# Fitting a minibinder to an actinomycete glycosyltransferase

The surface covered by this binder runs from a group of strands, across several loops, to a helix of a glycosyltransferase from Actinomycetes. The binder, a 65-residue miniprotein, meets it with its first and third helices and one loop residue. All complexes described here are computer models, and the outcomes are predictions drawn from them, not measurements.

Target sequence: MSVAAVVVSYNRLDYLKKCLKALEEQTRPLDEIIVVENGSTDGSADYIRQNHPGITLFETGANLGGAGGFAWGVEIALKHGHSSAWLMDDDAEPRKDALAPLLEAMESEPRPGFAAPLVEDDKGDIVQGNLPTISTDPLAQLRAQKLGGIALAHATFVGVLVDLKLAATMPLPHADFFIWFDDVEYTKRLARASFGVHVVNARMKHPNNAGVLDMGGRLYYYLRNQLWITRLNPRPWSLTQRPIFRLAELLVLALRQFRVASNKTLWLSSSLRGLSEGLLRLPTARRPGELLDSLPSDKRNRLAAWP

Starting binder sequence: MSRSIKLYMIKYAREYANLLAWYYNKYKDDAEGMFADGYTEEEHQEWKDTVALLNRKIRALEASL

Modelled complex:
């Protein structure tokens, strides 16, 4: 069974170097390393071409966000016929023995839809922002226990191993999210179709970035994408998961953001756009093959070929 | 395994065991309700067995702190 790593790269060359070195040094070797290069201006694409000629490099030509990057990475990994894909940003650094336990879980019976590692910072402390969400499904819990793990409802794209056999039966990660919650939406789909498992002895290093209190223009994505997740995953039995109550919570959050917003005009436009698009639009679902089909045929054929 | 990771595992194993114990007890005297909710007698027994296993794992982790 073959495994591809998918790395989304954007203007983090020093981190990228560490990430790629860690991937090449895995105790269980990767079958392919796919880098989706999101239009960096720091020499990242040239670095990869010059120092890692064996890596599959796809340059998107523009910043498509993490969501666009992972959509392309999963597309390519599916086209190349891999059984699983290991998804991460360029500032993630797996421990050299991280892949092996993730792959052991993926190759076990019952087979999970995804396996998620434990994310820690340079001090070895748990990165709270990357903690996956525990499942409340008691059948998923029984299945994860057979693997010695904890069942998950969803996880982040920081070192998650995805079952590509399952991924082939559903839309790609939604590129329209651009940033935030694309990982939550996608891993929720995988967990619902199968289950997610937490493999705590697989470790990923990732910076523990202190967030800025004022989201600025990114408030647009926060509001829109939260509404999209709710609408794509309706839970009519849960009062707090219904769109009307979710909207109320997001309105309160937007008002709290007003208090810290340094640019009130930007706050207003981001809030109105985020809420209106979250309510009136949905992301465009792209099925496996559809991103490759958008390329000119000679580029599509070269990217689709894999030795 | 570091102390912080052991504490993390204990916390979530305990929450997990509590969830499964709750489902076990919910249907203990209500097989008809259990079948209506889509569960089997085998799954009901597995919840009990898994709680016992998780409690053993928690005790082992606590002893290693």
């Amino acid at each position: 069974m073959s495994v591809a790593a998918v790395v989304v790269s954007y203007n983090r060359l020093d981190y990228l170097k560490k990430c790629l070195k860690a991937l090449e040094e895995q105790t269980r070797p990767l079958d392919e390393i796919i880098v989706v290069e999101n239009g960096s201006t720091d020499g990242s694409a040239d670095y990869i071409r010059q120092n890692h000629p064996g890596i599959t490099l796809f340059e998107t030509g523009a910043n498509l966000g993490g969501a666009g990057g992972f959509a392309w990475g999963v597309e390519i990994a599916l086209k190349h016929g891999h059984s699983s894909a290991w998804l991460m940003d360029d500032d993630a650094e797996p421990r050299k023995d991280a892949l092996a336990p993730l792959l052991e879980a993926m190759e076990s019976e019952p087979r999970p839809g995804f396996a998620a590692p434990l994310v820690e910072d340079d001090k070895g402390d748990i990165v709270q922002g990357n903690l996956p969400t525990i499942s409340t499904d008691p059948l998923a819990q029984l299945r994860a226990q057979k693997l010695g793990g904890i069942a998950l409802a969803h996880a982040t794209f920081v070192g998650v191993l995805v079952d590509l056999k399952l991924a082939a039966t559903m839309p790609l990660p939604h590129a329209d999210f651009f940033i935030w919650f694309d990982d939550v939406e996608y891993t929720k789909r995988l967990a619902r179709a199968s289950f997610g498992v937490h493999v705590v002895n697989a470790r990923m290093k990732h910076p523990n970035n202190a967030g800025v209190l004022d989201m600025g223009g990114r408030l647009y994505y926060y509001l829109r994408n939260q509404l999209w997740i709710t609408r794509l995953n309706p839970r009519p039995w849960s009062l707090t998961q219904r769109p009307i109550f979710r909207l109320a919570e997001l309105l309160v959050l937007a008002l709290r953001q007003f208090r810290v917003a340094s640019n009130k005009t930007l706050w207003l436009s981001s809030s109105l756009r985020g809420l209106s698009e979250g309510l009136l639009r949905l992301p465009t679902a792209r099925r496996p093959g559809e991103l490759l089909d958008s390329l000119p045929s000679d580029k599509r054929n070269r990217l689709a070929a894999w030795p | 395994m570091s102390r912080s990771i052991k504490l993390y595992m204990i916390k979530y194993a305990r929450e997990y065991a509590n969830l499964l114990a709750w489902y076990y007890n919910k249907y203990k005297d209500d097989a008809e309700g259990m079948f209506a909710d889509g569960y089997t007698e085998e799954e009901h027994q597995e919840w009990k067995d898994t709680v016992a296993l998780l409690n053993r794992k928690i005790r082992a982790l606590e002893a290693s702190l």

Each trial makes two mutations in the parent sequence, meaning the best design up to that point, and is compared with it. Mutations are always in the binder.

## Helix 1 and the Pro138 patch

Q: In trial 1, what do Tyr23→Ile in helix 1 and Glu43→Pro in helix 3 do?

A: Predicted affinity is much lower, and the parent sequence stays. In the parent, Tyr23 rests on the target's Pro138, while Glu43 lies against the target's Leu139 and Leu142. The variant cannot be placed reliably, so its contacts are unknown. Proline lacks a backbone amide hydrogen and may disrupt helix 3, and isoleucine cannot offer Pro138 a flat ring. Either could contribute.

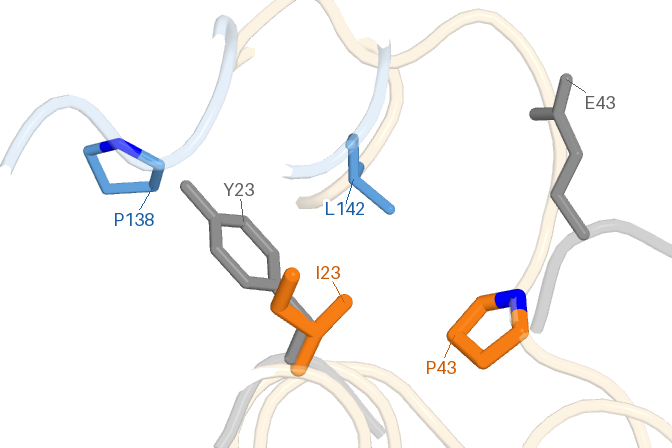
Tyr23→Ile and Glu43→Pro near target Pro138 and Leu142, with the old binder overlaid on the new pose (old side chains gray, new ones orange, target residues blue). Only one of the repeated predictions is pictured each time, with dashes for its possible hydrogen bonds; the text goes by what most predictions agree on, which may be fewer bonds.

Q: Trial 2 puts Ser4→Glu and Ile5→His at the start of helix 1. How does it fare?

A: Predicted affinity decreases sharply, and neither mutation is kept. Beforehand, Ser4 grazes target Ile126 and Ile5 sits on target Leu118. Afterwards, the model finds no dependable binding position. Glutamate may be repelled by the target's nearby Asp125, or histidine may suit the leucine less well than an aliphatic chain does, but both ideas are inferences.

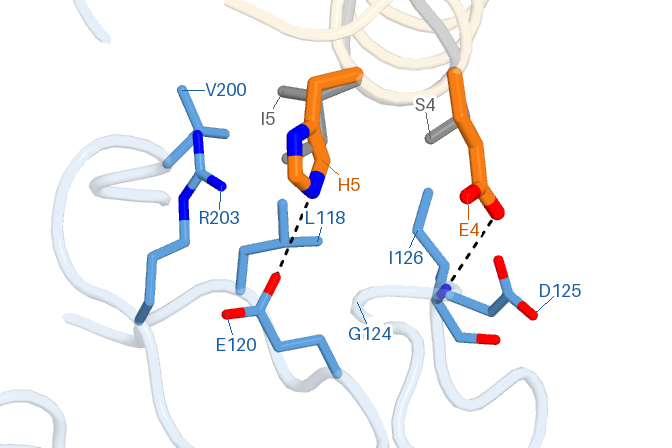
Ile5→His and Ser4→Glu with target Leu118, Glu120, Asp125, Ile126 and Arg203.

Q: What follows from Tyr8→Phe and Leu20→Met, both in helix 1, in trial 3?

A: The variant has lower predicted affinity and is set aside. The parent's Tyr8 nestles among target Leu118, Ile126, Leu131 and His198, hydrogen bonding to the histidine, while Leu20 covers target Pro138 and Gln141. Phenylalanine lacks the hydroxyl needed for that bond, and methionine is more flexible than leucine. These are plausible costs, although the new complex is too uncertain to confirm either.

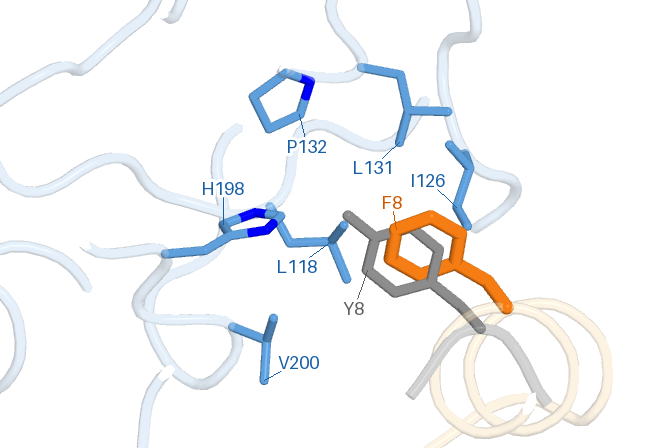
Tyr8→Phe among target Leu118, Ile126, Leu131 and His198.

## The loops and strands

Q: Trial 4 pairs Tyr12→Ile in helix 1 with Leu54→Tyr in helix 3. What is the result?

A: Predicted affinity increases, and this variant becomes the parent sequence. Ile12 keeps the old tyrosine's contact with target Ile134 and also reaches target Ile150. Where Leu54 only brushed target Gln145, Tyr54 lies against Gln145 and Ile150 and hydrogen bonds to the backbone of target Gly149.

The binder's Tyr16 also gains contact with Ile150 but loses its bond to the Gln145 backbone, and the salt bridge from binder Glu46 to target Lys146 disappears. Better coverage of the nonpolar Ile150 may outweigh those losses, though neither mutation can take the credit alone.

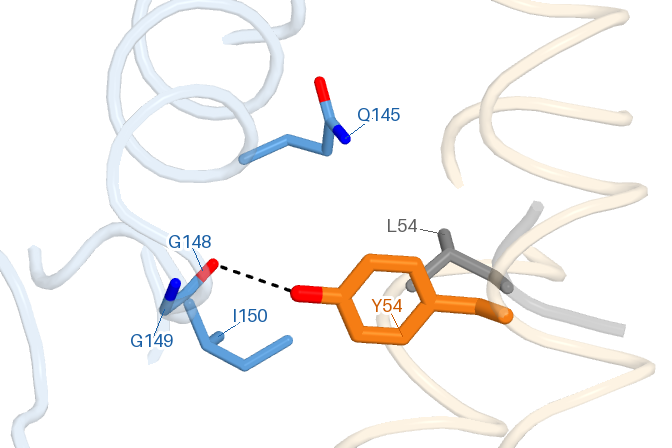
Leu54→Tyr beside target Gln145, Gly148, Gly149 and Ile150.

Q: How does helix 1 respond to Ile5→Arg and Met9→Gln in trial 5?

A: Predicted affinity is essentially unchanged, so the parent sequence is retained. Arg5 preserves isoleucine's contacts with target Leu118 and Arg203 but not with Ile126. It forms a salt bridge to target Glu120 while bringing its positive charge close to Arg203, and these effects may cancel. Gln9 rests on target Val200 as methionine did.

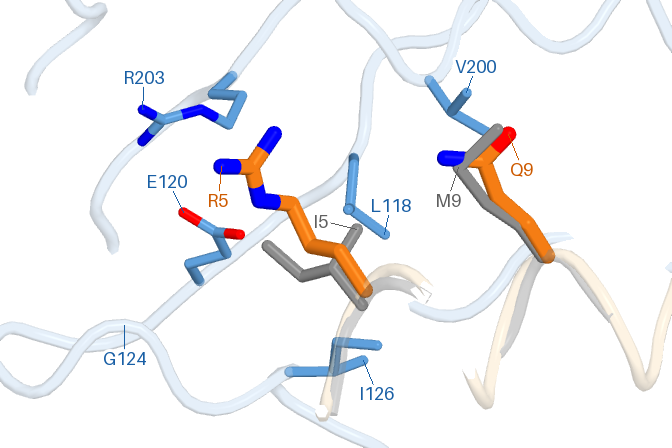
Ile5→Arg and Met9→Gln with target Leu118, Glu120, Ile126, Val200 and Arg203.

## The target helix and its surroundings

Q: Trial 6 combines Leu20→Arg in helix 1 with Tyr39→Leu in the binder's loop. What happens?

A: Predicted affinity decreases, and both mutations are dropped. Leu20 covered target Pro138 and Gln141, whereas Arg20 hydrogen bonds to target Gln145. Tyr39 covered target Pro138 and Leu139, whereas Leu39 just reaches Leu142. Binder residues Glu43, Glu46 and Leu53 also lose contacts along this helix. New hydrogen bonds from binder Ser2 and Ser4 to the target's Gly124 backbone and Asp125 apparently fail to repay the lost packing.

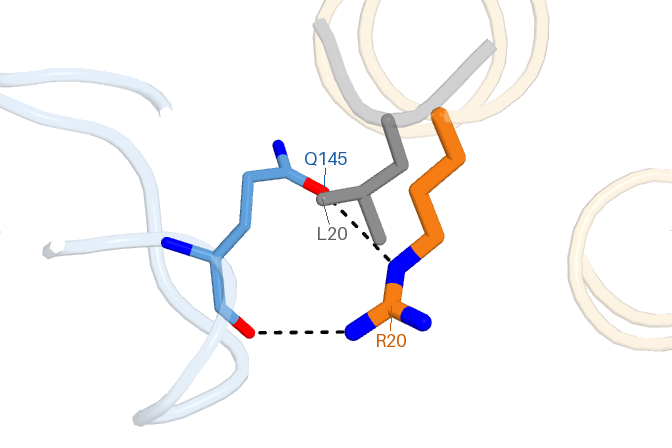
Leu20→Arg near target Gln145, with the old binder superimposed on the new pose.

Q: What is the effect of Met9→Tyr in helix 1 and Glu46→Lys in helix 3 in trial 7?

A: Predicted affinity is far lower, leaving the parent sequence in place. Both positions keep their partners, with residue 9 on target Val200 and residue 46 on target Leu142. Lys46, however, places a positive charge near the target's Lys146. Repulsion is a reasonable explanation, but the bulk of Tyr9 may also matter.

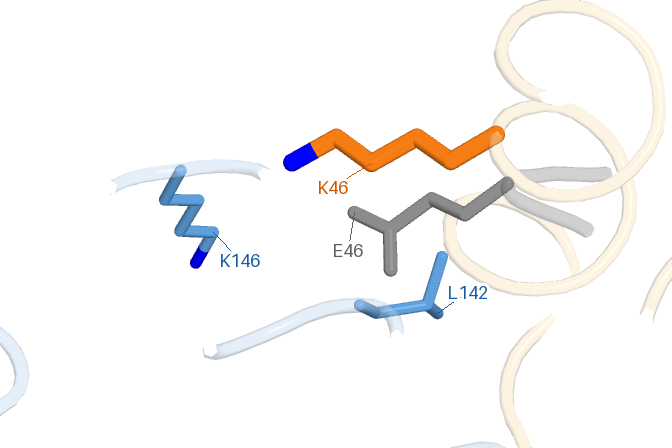
Glu46→Lys beside target Leu142 and Lys146.

## The Asp125 edge and the middle of the interface

Q: Trial 8 makes Ser4→Gln in helix 1 and Tyr54→Leu in helix 3. Which way does the prediction go?

A: Predicted affinity is higher, and both mutations enter the parent sequence. Ser4 only skimmed the target from Gly124 to Ile126. The longer Gln4 lies against Asp125 and Ile126, hydrogen bonding to the former and to the backbone of the latter.

Leu54 gives up tyrosine's contacts with target Gly149 and Ile150 and only brushes Gln145, while binder Tyr16 regains its bond to the Gln145 backbone. The added hydrogen bonds may explain the gain. Tyr54 is evidently dispensable in this setting.

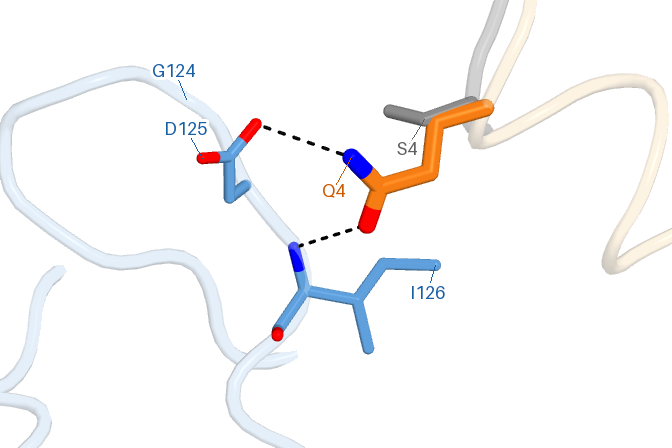
Ser4→Gln with target Gly124, Asp125 and Ile126.

Q: In trial 9, helix 1 receives Gln4→Ser and Tyr16→Val. How does the variant compare?

A: Predicted affinity increases greatly, making this the new parent sequence. Ser4 loses glutamine's hydrogen bonds and keeps only a light touch on target Ile126. Val16 loses tyrosine's bonds to the backbone of target Gln141 and Gln145 but still sits against Gln141 and Ile150.

The contacts alone do not explain the gain. One possibility is that tyrosine crowds the middle of the interface and a compact side chain lets helix 1 settle more comfortably.

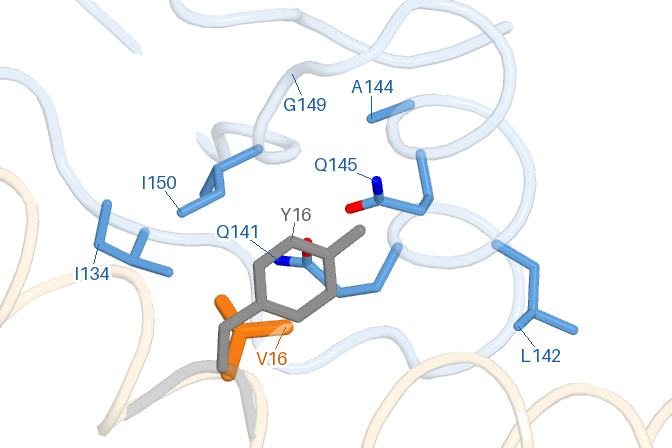
Tyr16→Val among target Ile134, Gln141, Ala144, Gln145 and Ile150.

## Helix 3 against Leu139 and Leu142

Q: What comes of Glu43→Ser and Leu54→Val, both in helix 3, in trial 10?

A: There is a large decrease in predicted affinity, and the parent sequence stands. Glu43 stretched across target Leu139 and Leu142, but Ser43 makes no lasting contact. Val54 sits more firmly on target Gln145 than leucine did, binder Lys57 bonds to that same residue, and binder Thr50 meets Leu142.

Meanwhile, binder Leu20 leaves target Gln141, and Trp47 loses its hydrogen bond to the target's Pro138 backbone. The carbon chain of glutamate may be useful cover for the leucines, and valine's weak preference for helices could add to the cost.

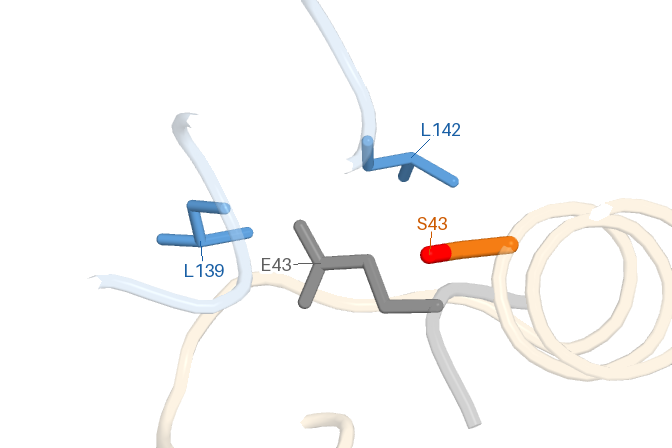
Glu43→Ser beside target Leu139 and Leu142.

Q: Trial 11 brings Ser4→Lys to helix 1 and Trp47→Ala to helix 3. What is the outcome?

A: Predicted affinity is lower, so the variant is not carried forward. Trp47 covered target Pro138 and Leu142 and bonded to the Pro138 backbone, whereas Ala47 scarcely reaches Leu142. Nearby, binder Leu19 gains Pro138, Leu20 shifts from target Gln141 to Leu142, Tyr39 loses Pro138 and Glu43 loses Leu142. Lys4 leans on target Asp125, where serine merely grazed Ile126. Removing the large ring seems the likelier cause.

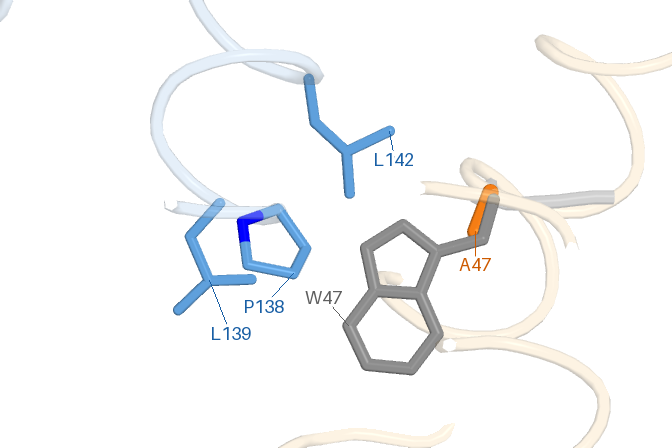
Trp47→Ala with target Pro138, Leu139 and Leu142.

## The strand end and the helix end

Q: How do Tyr8→Gln and Leu19→Ala in helix 1 affect the design in trial 12?

A: They lower predicted affinity and are discarded. Gln8 still touches target Ile126 and Leu131 but loses Leu118 and His198, including the hydrogen bond. Ala19 no longer holds leucine's contact with target Thr136, and binder Ile5 parts from target Arg203. Together with trial 3, this suggests that tyrosine's ring and hydroxyl suit position 8, although neither trial changes it alone.

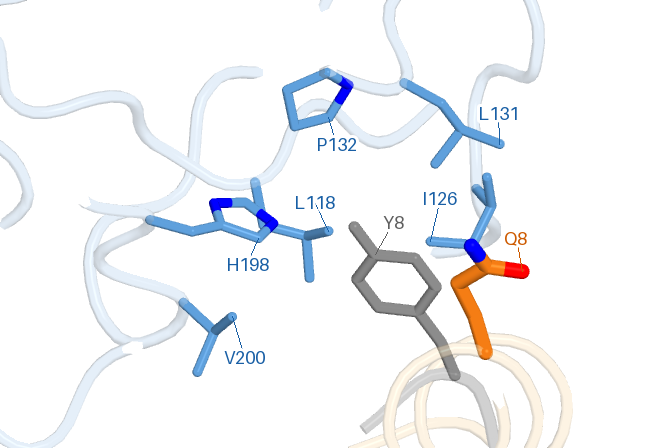
Tyr8→Gln among target Leu118, Ile126, Leu131 and His198.

Q: Trial 13 tests Ile5→Val in helix 1 with Ala60→Glu in helix 3. What does the model give?

A: Predicted affinity stays about level, and the parent sequence is kept. Valine reaches target Leu118 and Arg203 just as isoleucine does, so the extra carbon appears unnecessary. Position 60 has no persistent contact with the target as either alanine or glutamate.

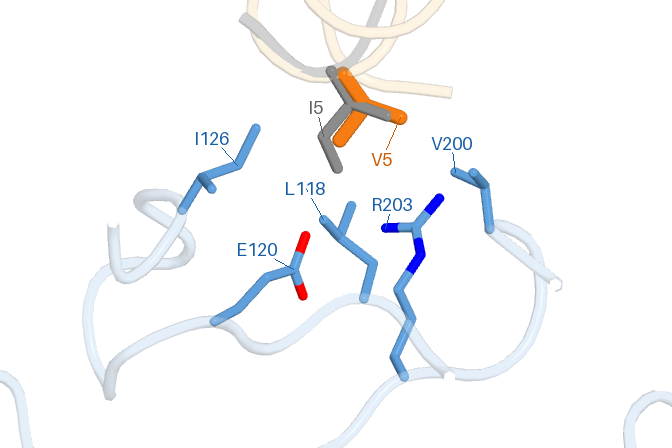
Ile5→Val with target Leu118, Glu120, Ile126, Val200 and Arg203.

Q: In trial 14, what do Glu46→Gly and Trp47→Phe in helix 3 do?

A: Predicted affinity is about the same, and the parent sequence remains. Gly46 retains only a trace of glutamate's contact with target Leu142. Phe47 loses tryptophan's backbone hydrogen bond but still covers target Pro138 and Leu142 and adds Leu139. Read beside trial 11, this suggests that aromatic bulk matters more than the bond at position 47. It also makes the mere loss of Glu46 an unlikely explanation for trial 7.

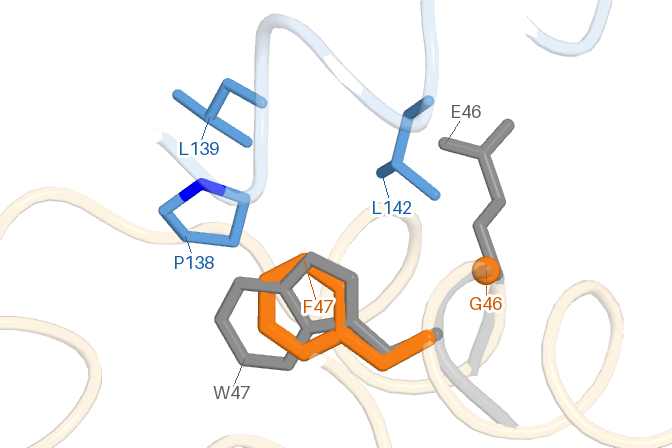
Trp47→Phe and Glu46→Gly beside target Pro138, Leu139 and Leu142.

## The whole interface

The best design is the variant from trial 9. It differs from the start only by Tyr12→Ile and Tyr16→Val, yet its predicted affinity is much higher, and its interface is modeled with confidence.

Final binder sequence: MSRSIKLYMIKIAREVANLLAWYYNKYKDDAEGMFADGYTEEEHQEWKDTVALLNRKIRALEASL

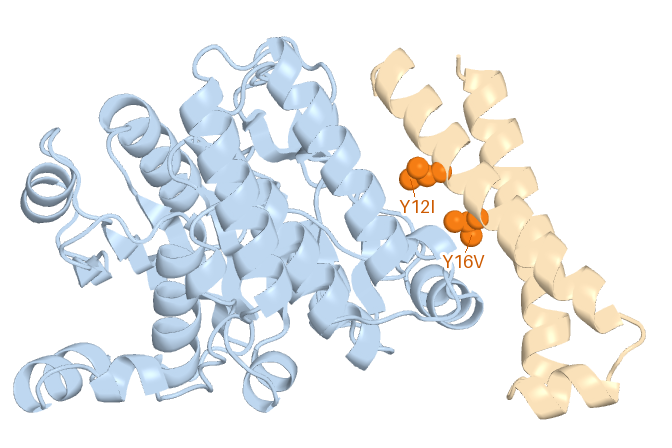
The final complex, with the target pale blue, the binder pale orange and the side chains that differ from the start shown as orange spheres.

Because the mutations come in pairs, preferences at single positions are inferred. In the middle of the interface, the predictions favor compact nonpolar side chains at binder positions 12 and 16, facing target Ile134, Gln141 and Ile150. At the strand end they favor Tyr8, with its ring among hydrophobic residues and its hydroxyl bonded to target His198. Position 5 is more permissive, with isoleucine, valine and arginine all reaching target Leu118.

Around the target's Pro138, Leu139 and Leu142, the predictions favor broad cover from binder Leu20, Tyr23 and Tyr39, a long side chain such as glutamate at 43, and an aromatic ring at 47. They disfavor stripping away that cover, putting proline at 43, or placing a positive charge at 46 beside target Lys146. Extra hydrogen bonds are no dependable route to higher predicted affinity here, especially when they come at the expense of nonpolar packing.